# Editing a nanobody against an Eggerthellaceae response regulator

The target was a response regulator transcription factor from Eggerthellaceae, possibly a single domain of it.

Target sequence: MSAWKNLSLRRAEPPTQGGQSLETFIDQNLVAYGAARQLSKREAEVLRLVLLGKDNQNIATAMHLAPSTVKVHMHHILQKAERSNRKELIQDFWEFS

Starting nanobody, numbered sequentially along the chain: QVQLQESGGGLVQAGGSLRLSCAASGSLSRYNLMGWYRQAPGKQRELLASILNRRRTFYADSVKDRFTISRDNAKNTVYLQINSLKPEDTAVYYCNSYDLGGYGAPPEYWGQGTQVTVSS

Folding the sequences together gives this model.
Amino acid sequence: MSAWKNLSLRRAEPPTQGGQSLETFIDQNLVAYGAARQLSKREAEVLRLVLLGKDNQNIATAMHLAPSTVKVHMHHILQKAERSNRKELIQDFWEFS
Amino acid sequence: QVQLQESGGGLVQAGGSLRLSCAASGSLSRYNLMGWYRQAPGKQRELLASILNRRRTFYADSVKDRFTISRDNAKNTVYLQINSLKPEDTAVYYCNSYDLGGYGAPPEYWGQGTQVTVSS
């Protein structure tokens, strides 16, 4: 949540709840997207954190996994989504939504 | 990179209407989430409405029968039509945007806000 704050060109401190809108849209669409791409529950959780901008190490810490396990999950997510990289995966999610 | 500029606020009598505008300048990708928030004195900022990319909208229950979000895709401008205004709608109204088309944490942008004051 707080990691989402960007300070460029702002005159006053923004409210801390700006991320609520983004997380709401992610959560609303992730169930349907995960079903459509046949993601496992763990893979959907990895994808949720990817969409929130977490890197593999932060994902590994949050999910209590080794970083190598997160890389395996990412590989499987990319295969199931038929995309080649993280950017294309993120675009696929938002185009589905 | 991206600047958001609100306009359209002001003083209005109860029962009146205003149309707020939020113009986005800079390189905001076609994958974006834009929204309107407000913050009244002594209250937490609340989300009012959002528009995902160019189509999908969300409204807070408290305002869905009076407020309408819309977008001019060519101008990268989002509007909030606020009708049947009440004194409790008095607040600073903020525009917000996430750029969803890149890597990492989506960049978040805020406007400076526009004051709406509703007199009874």

Every structure and outcome described here was computed, and none was measured.

## Trial 1: Tyr31→Gly and Gly101→Leu

The nanobody's Tyr31, in CDR1, lay against target Gln91 and Glu95 and hydrogen-bonded to the latter. Gly101, in CDR3, only grazed target Lys87 and Gln91. The variant scored below the parent sequence, here the starting design, and was dropped. Leu101 reached target Gln91, but Gly31 held no steady contact, so the added packing may not have repaid the loss of the tyrosine.

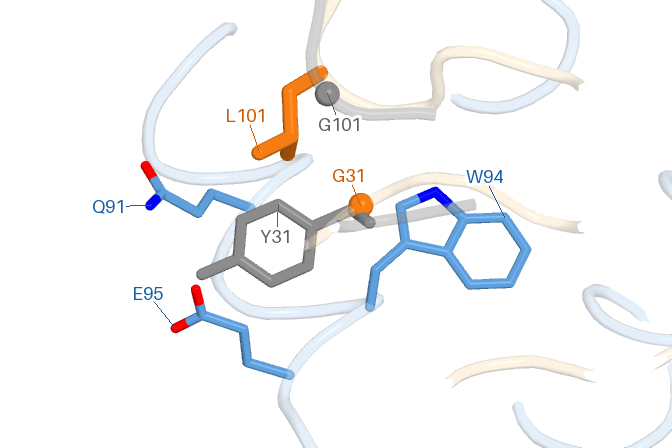
Tyr31→Gly and Gly101→Leu with target Gln91, Trp94 and Glu95, showing old side chains in gray, new ones in orange and target residues in blue. Only one of the repeated predictions is pictured each time, with dashes for its possible hydrogen bonds; the text counts only contacts that most of the models share.

## Trial 2: Leu52→Lys and Gly102→Arg

Leu52, in CDR2, rested on target Phe25 and Trp94, while Gly102 brushed target Ile90. The pair scored level with the parent sequence and was not kept. In a shifted pose, Lys52 retained both aromatic contacts and hydrogen-bonded to the target's Trp94 backbone, as lysine's hydrocarbon stem and amino tip allow. Arg102 found no lasting partner.

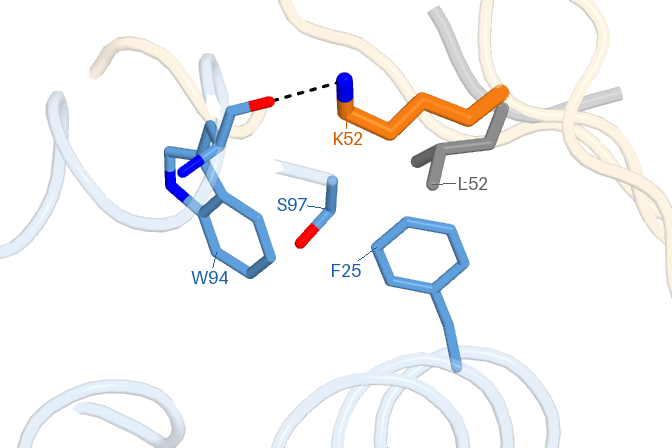
Leu52→Lys with target Phe25, Trp94 and Ser97.

## Trial 3: Leu52→Lys, Gly102→Arg and Ala105→Pro

This trial repeated those edits and also replaced CDR3's Ala105, which skimmed the target's Leu52 and Gly53. Again the calculation had no clear preference, and the parent sequence stayed. Lys52 now bonded to the backbone of both target Trp94 and Ser97, while Arg102 and Pro105 remained marginal. Adding proline thus made little difference.

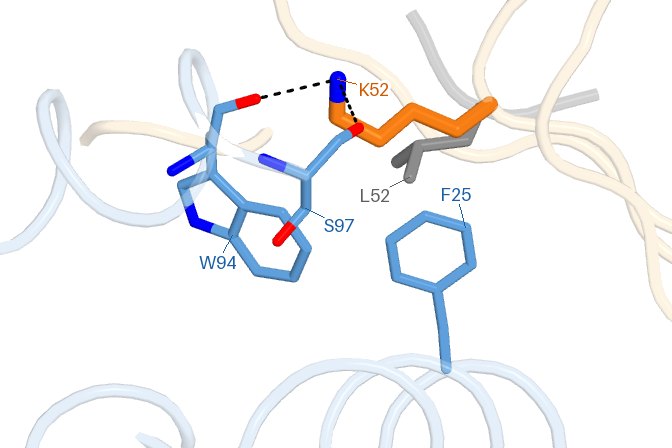
Leu52→Lys near target Phe25, Trp94 and Ser97.

## Trial 4: Gly101→Thr and Tyr109→Phe

Gly101 sat at the fringe of target Lys87 and Gln91, and Tyr109 had no steady contact. The variant tied roughly with the parent sequence and was set aside. Neither new side chain engaged further, which probably explained the tie, although the pose moved.

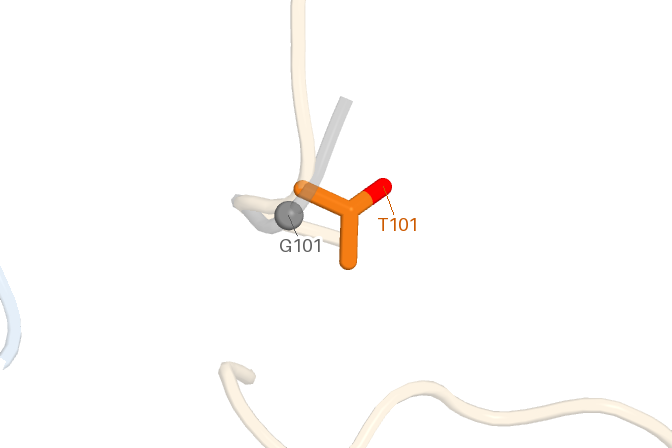
Gly101→Thr, with no target residue close enough to draw.

## Trial 5: Arg56→Lys, Tyr98→Glu and Ala105→Pro

Arg56, in CDR2, hydrogen-bonded to target Asn29, and Ala105 was peripheral. Tyr98, in CDR3, packed against target Gly18 and Leu22 and bonded to the backbone of target Gly18 and Gly19. The calculation disfavored the combination, which was discarded. No reliable pose emerged, but a carboxylate beside the target's leucine was a plausible liability.

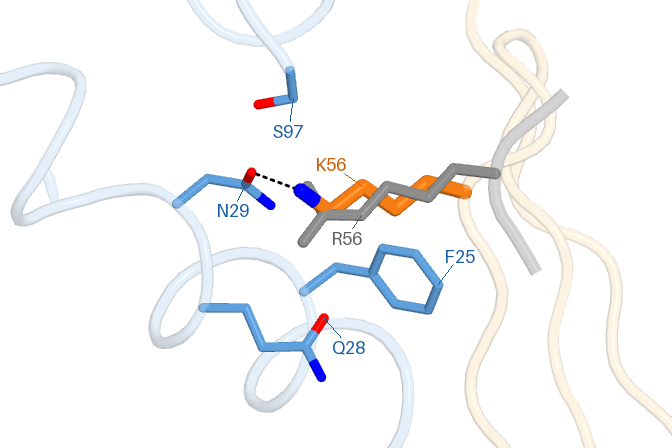
Arg56→Lys with target Phe25, Gln28, Asn29 and Ser97.

## Trial 6: Leu33→Ala, Tyr98→Phe and Gly101→Ser

Leu33, in CDR1, nestled against target Ser21, Leu22 and Phe25. Tyr98 held target Gly18, Gly19 and Leu22, and Gly101 made only glancing contact. This variant scored below the parent sequence and was rejected. Its placement was uncertain; shrinking Leu33 and removing the Tyr98 hydroxyl could each have cost an anchor.

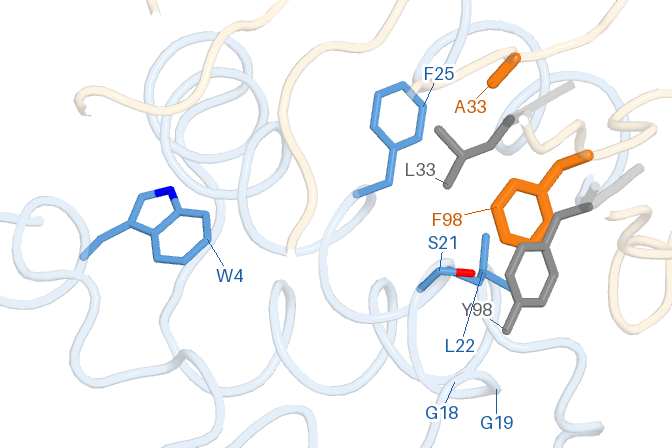
Tyr98→Phe and Leu33→Ala with target Gly18, Gly19, Ser21, Leu22 and Phe25.

## Trial 7: Tyr98→Glu, Gly102→Leu and Tyr103→His

Besides Tyr98 at target Gly18, Gly19 and Leu22, these CDR3 edits replaced Gly102, near target Ile90, and Tyr103, which leaned on target Lys87. The calculation strongly disfavored them, and none was kept. The complex could not be modelled with confidence. Glu98 again came under suspicion, though it was never tested alone.

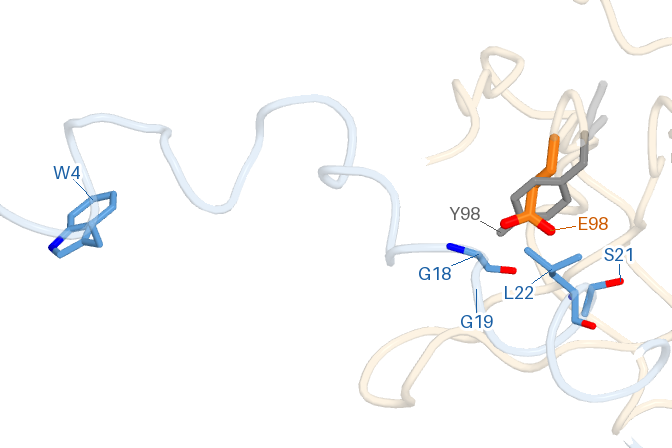
Tyr98→Glu with target Gly18, Gly19, Ser21 and Leu22.

## Trial 8: Leu33→Tyr and Asn53→Ala

Leu33 packed against target Ser21, Leu22 and Phe25, whereas CDR2's Asn53 had no regular partner. The pair scored below the parent sequence and was dropped. No dependable pose was found. Since only Leu33 had been in steady contact, a poorer fit of the bulky tyrosine seemed the likelier cause.

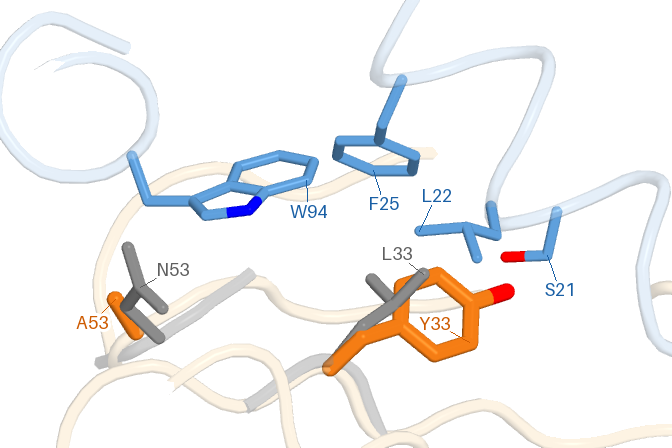
Leu33→Tyr and Asn53→Ala, laid onto the parent's pose, with target Ser21, Leu22, Phe25 and Trp94.

## Trial 9: Ser50→Thr, Gly104→Asn and Pro107→Asn

Ser50, in CDR2, touched target Phe25. In CDR3, Gly104 grazed target Gly53 and Pro107 made no steady contact. Disfavored by the calculation, these edits went no further. With no trustworthy pose, contacts could not explain the result, though replacing a glycine and a proline might have reshaped the loop.

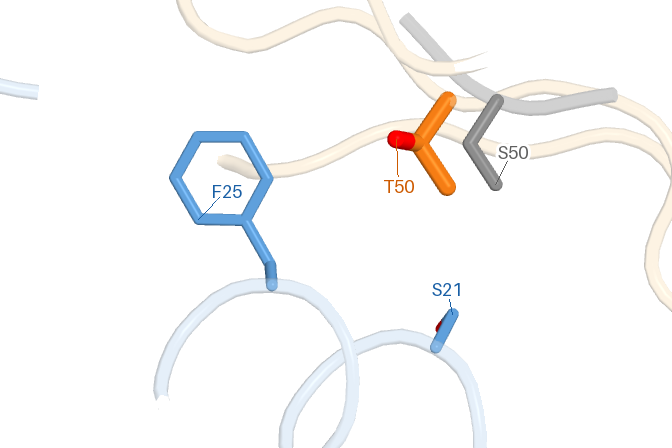
Ser50→Thr with target Ser21 and Phe25.

## Trial 10: Asn53→Ser, Phe58→Ile and Tyr103→Phe

Asn53 had no steady contact, CDR2's Phe58 met target Phe25, and Tyr103 met target Lys87. The variant scored about the same as the parent sequence, which was retained. Ser53 stayed unengaged, Ile58 spread across target Ser21, Thr24 and Phe25, and Phe103 kept the old contact. Hydrophobic bulk apparently sufficed at 58 and 103.

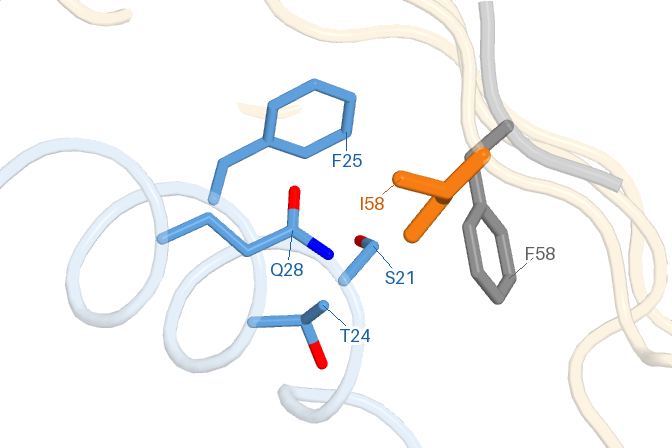
Phe58→Ile with target Ser21, Thr24, Phe25 and Gln28.

## Trial 11: Tyr31→Ser, Tyr98→Asn and Leu100→Ser

Three large side chains became small and polar: Tyr31 at target Gln91 and Glu95, Tyr98 at target Gly18, Gly19 and Leu22, and CDR3's Leu100 at target Trp94. The result scored far below the parent sequence and was discarded. It had no convincing pose, probably because packing was stripped from several sites at once.

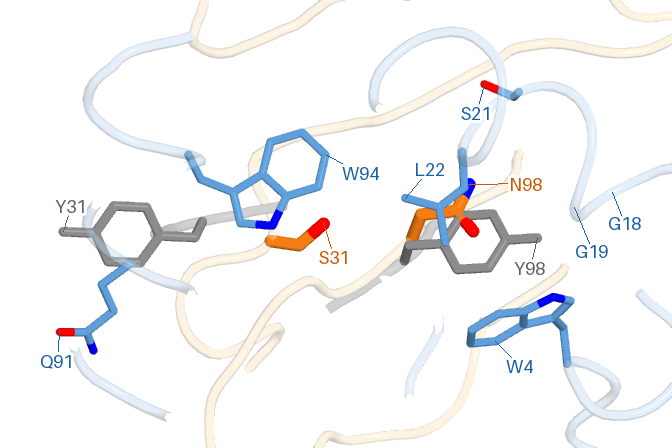
Tyr98→Asn and Tyr31→Ser, laid onto the parent's pose, with target Gly18, Gly19, Leu22, Gln91 and Trp94.

## Trial 12: Tyr31→Lys, Gly104→Thr and Ala105→Pro

Tyr31 engaged target Gln91 and Glu95, while Gly104 and Ala105 hovered near target Gly53. The calculation favored this variant, which became the parent sequence. Lys31 lay against target Trp94 and bonded to its backbone, Thr104 packed against target Gly53, and Pro105 stayed peripheral. The Gly101 backbone also gained a bond to target Gln91. A better-seated CDR3 may have helped, but no edit was isolated.

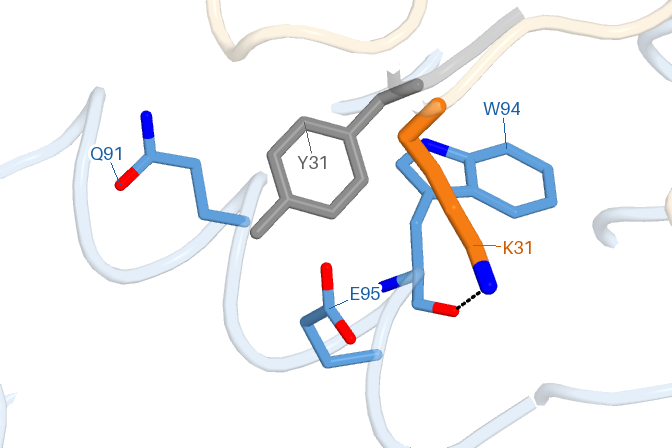
Tyr31→Lys with target Gln91, Trp94 and Glu95.

## Trial 13: Lys31→Tyr, Leu52→Lys and Tyr98→His

Lys31 and Leu52 both touched target Trp94, and Leu52 also met target Phe25. Tyr98 bonded to the target's Gly18 backbone and covered its Leu22. The trio scored below the parent sequence and was not kept. His98 bonded to target Ser21 and Lys52 to the target's Trp94 backbone, but Tyr31 scarcely reached target Glu95. The pose shifted, pulling Ser50 and Phe58 off target Phe25, which may have outweighed the gains.

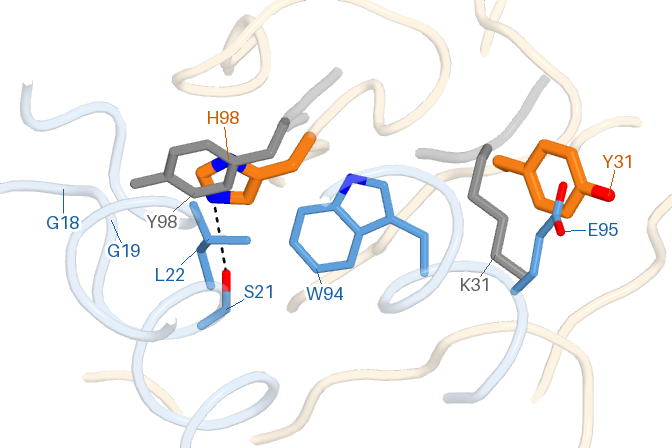
Tyr98→His and Lys31→Tyr with target Gly18, Ser21, Leu22, Trp94 and Glu95.

## Trial 14: Tyr98→Arg and Pro105→Asn

Tyr98 held target Gly18 and Leu22, whereas Pro105 only skirted target Gly53. Heavily disfavored by the calculation, the pair was rejected. No pose was credible. A long, charged arginine probably suited the site poorly, though losing proline's rigidity could also have mattered.

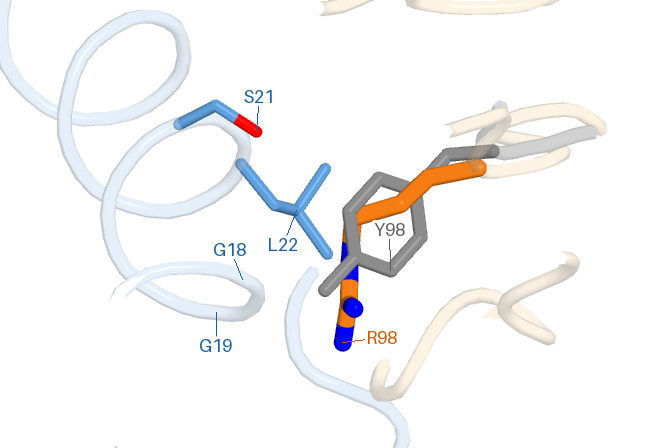
Tyr98→Arg, laid onto the parent's pose, with target Gly18, Gly19, Ser21 and Leu22.

## Trial 15: Arg56→Asn and Tyr98→His

Arg56 bonded to target Asn29, and Tyr98 bridged target Gly18 and Leu22. This variant scored below the parent sequence, which stood. His98 preserved the tyrosine's contacts, and Asn56 kept its predecessor's bond while adding target Phe25 and the target's Ser97 backbone. In the shifted pose, framework Tyr37 traded target Gly18 for Gln20 and Ser21, and Ser50 left target Phe25. These exchanges did not clearly explain the decline.

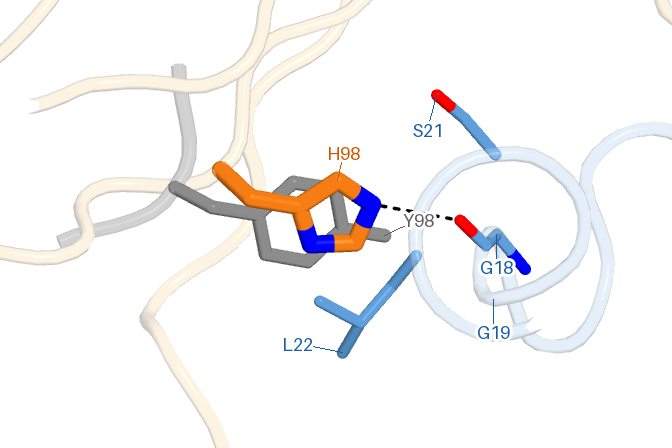
Tyr98→His with target Gly18, Gly19, Ser21 and Leu22.

## Trial 16: Leu52→Lys, Arg56→Asn and Tyr98→His

To the preceding edits at target Asn29, Gly18 and Leu22, this trial added replacement of Leu52, which rested on target Phe25 and Trp94. The combination scored above the parent sequence and replaced it.

Lys52 packed against target Phe25 and bonded to the backbone of target Trp94 and Ser97, at the chain's end, where free carbonyls would suit an amino group. Asn56 met target Phe25 and Asn29, His98 met target Ser21 and Leu22, and Lys31 formed a salt bridge with target Glu95. Only Lys52 separated this variant from trial 15, so it made the difference here. Its earlier showings suggested that the benefit depended on its companions.

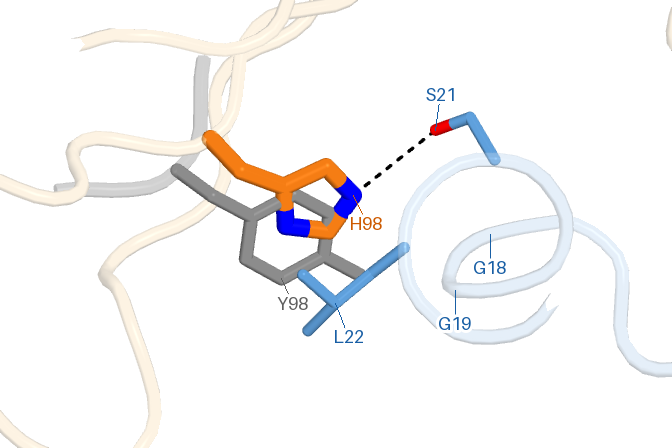
Tyr98→His near target Gly18, Gly19, Ser21 and Leu22.

## Trial 17: Thr104→Val, Pro105→Met and Glu108→Gln

In this parent's CDR3, Thr104 touched target Ile90 and Pro105 touched target Gly53. Glu108 lay against target Gly18 and bonded to the target's Gly19 backbone. The calculation disfavored the variant, and it was dropped. Val104 added contact with target Lys87, but Met105 and Gln108 hardly reached the target. Losing a carboxylate well suited to accepting a backbone hydrogen bond may have contributed.

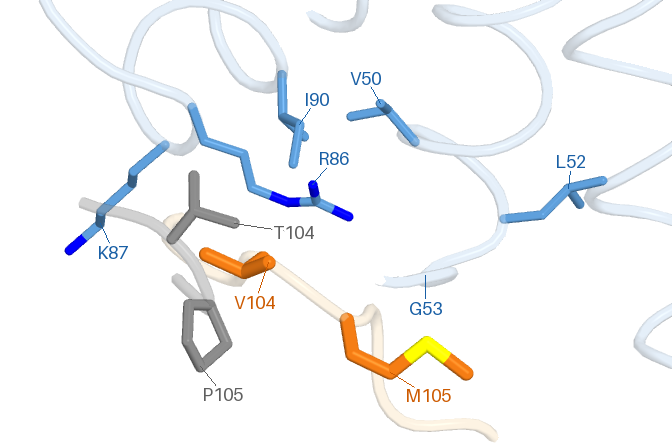
Thr104→Val and Pro105→Met with target Val50, Leu52, Gly53, Lys87 and Ile90.

## Trial 18: Lys31→Tyr and Asp99→Asn

Lys31 hydrogen-bonded to target Gln91 and paired with target Glu95, while CDR3's Asp99 had no steady contact. The calculation favored these edits, and both entered the parent sequence. Tyr31 simply packed against target Glu95, and Asn99 remained unengaged. Elsewhere, the Gly101 backbone bonded to target Trp94, and Thr104 reached target Leu51 and bonded to the target's Val50 backbone. The gain may therefore have come indirectly, through a resettled CDR3.

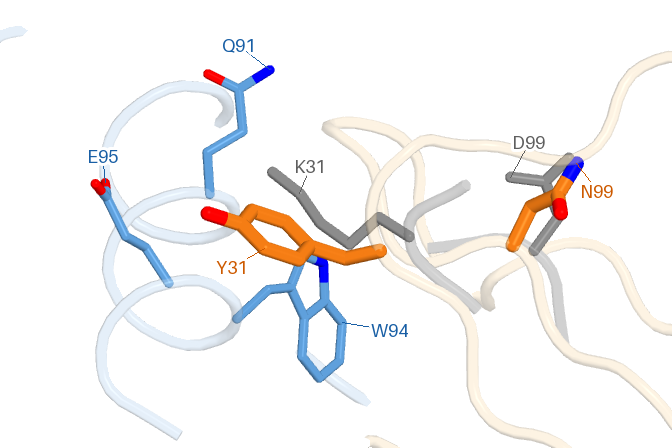
Lys31→Tyr and Asp99→Asn with target Gln91, Trp94 and Glu95.

## Trial 19: Tyr31→His, Leu33→Tyr and Gly101→Trp

Tyr31 lay against target Glu95, Leu33 touched target Ser21 and Phe25, and the Gly101 backbone bonded to target Trp94. The variant scored far below the parent sequence and was discarded. Tyr33 kept the leucine's partners, but His31 made only faint contact, and Trp101 exchanged the hydrogen bond for packing against target Gln91. Lys52 lost target Ser97 and Thr104 lost target Val50, suggesting that added bulk disturbed several bonds.

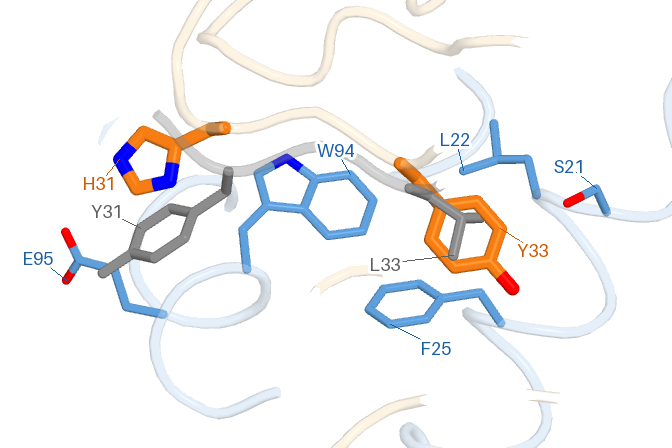
Leu33→Tyr and Tyr31→His with target Ser21, Leu22, Phe25, Trp94 and Glu95.

## The resulting design

The best design came from trial 18. It scored far above the start and had a confidently predicted interface. It carried Leu52→Lys, Arg56→Asn, Tyr98→His, Asp99→Asn, Gly104→Thr and Ala105→Pro, with position 31 back at tyrosine.

Final sequence: QVQLQESGGGLVQAGGSLRLSCAASGSLSRYNLMGWYRQAPGKQRELLASIKNRRNTFYADSVKDRFTISRDNAKNTVYLQINSLKPEDTAVYYCNSHNLGGYTPPPEYWGQGTQVTVSS

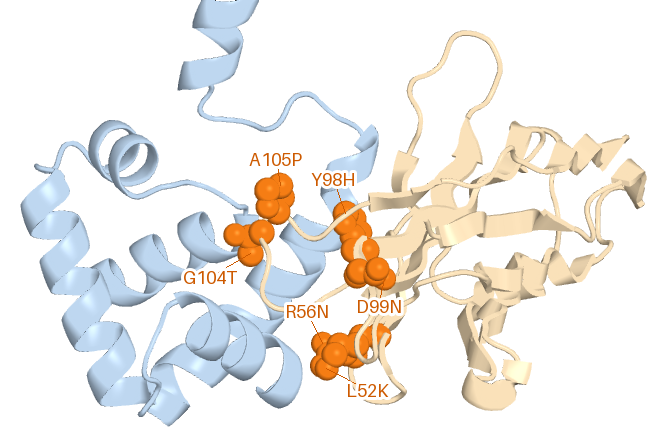
The whole final complex, with the target in pale blue, the nanobody in pale orange and side chains that differ from the start as orange spheres.

## What the predictions favored for this target

The predictions favored covering target Leu22, Phe25 and Trp94 with the nanobody's Leu33, Leu100, Pro106 and a polar ring at 98. Histidine was preferred there only alongside Lys52 and Asn56, which packed against target Phe25 and bonded to target Asn29 and the backbone of target Trp94 and Ser97.

Around this core, framework Tyr37 and Leu47 held target Gln20 and Ser21, and Glu108 lay against target Gly18. Position 58 accepted either hydrophobic side chain tried, and position 31 suited a long one, tyrosine or lysine, near target Glu95. Gly101 and Thr104 supplied hydrogen bonds to target Trp94 and Val50.

The calculation disfavored variants with alanine or tyrosine at 33, glycine or serine at 31, leucine or tryptophan at 101, or glutamate, arginine, asparagine or phenylalanine at 98. Each of these came with other edits, so they marked risks to avoid rather than proven causes.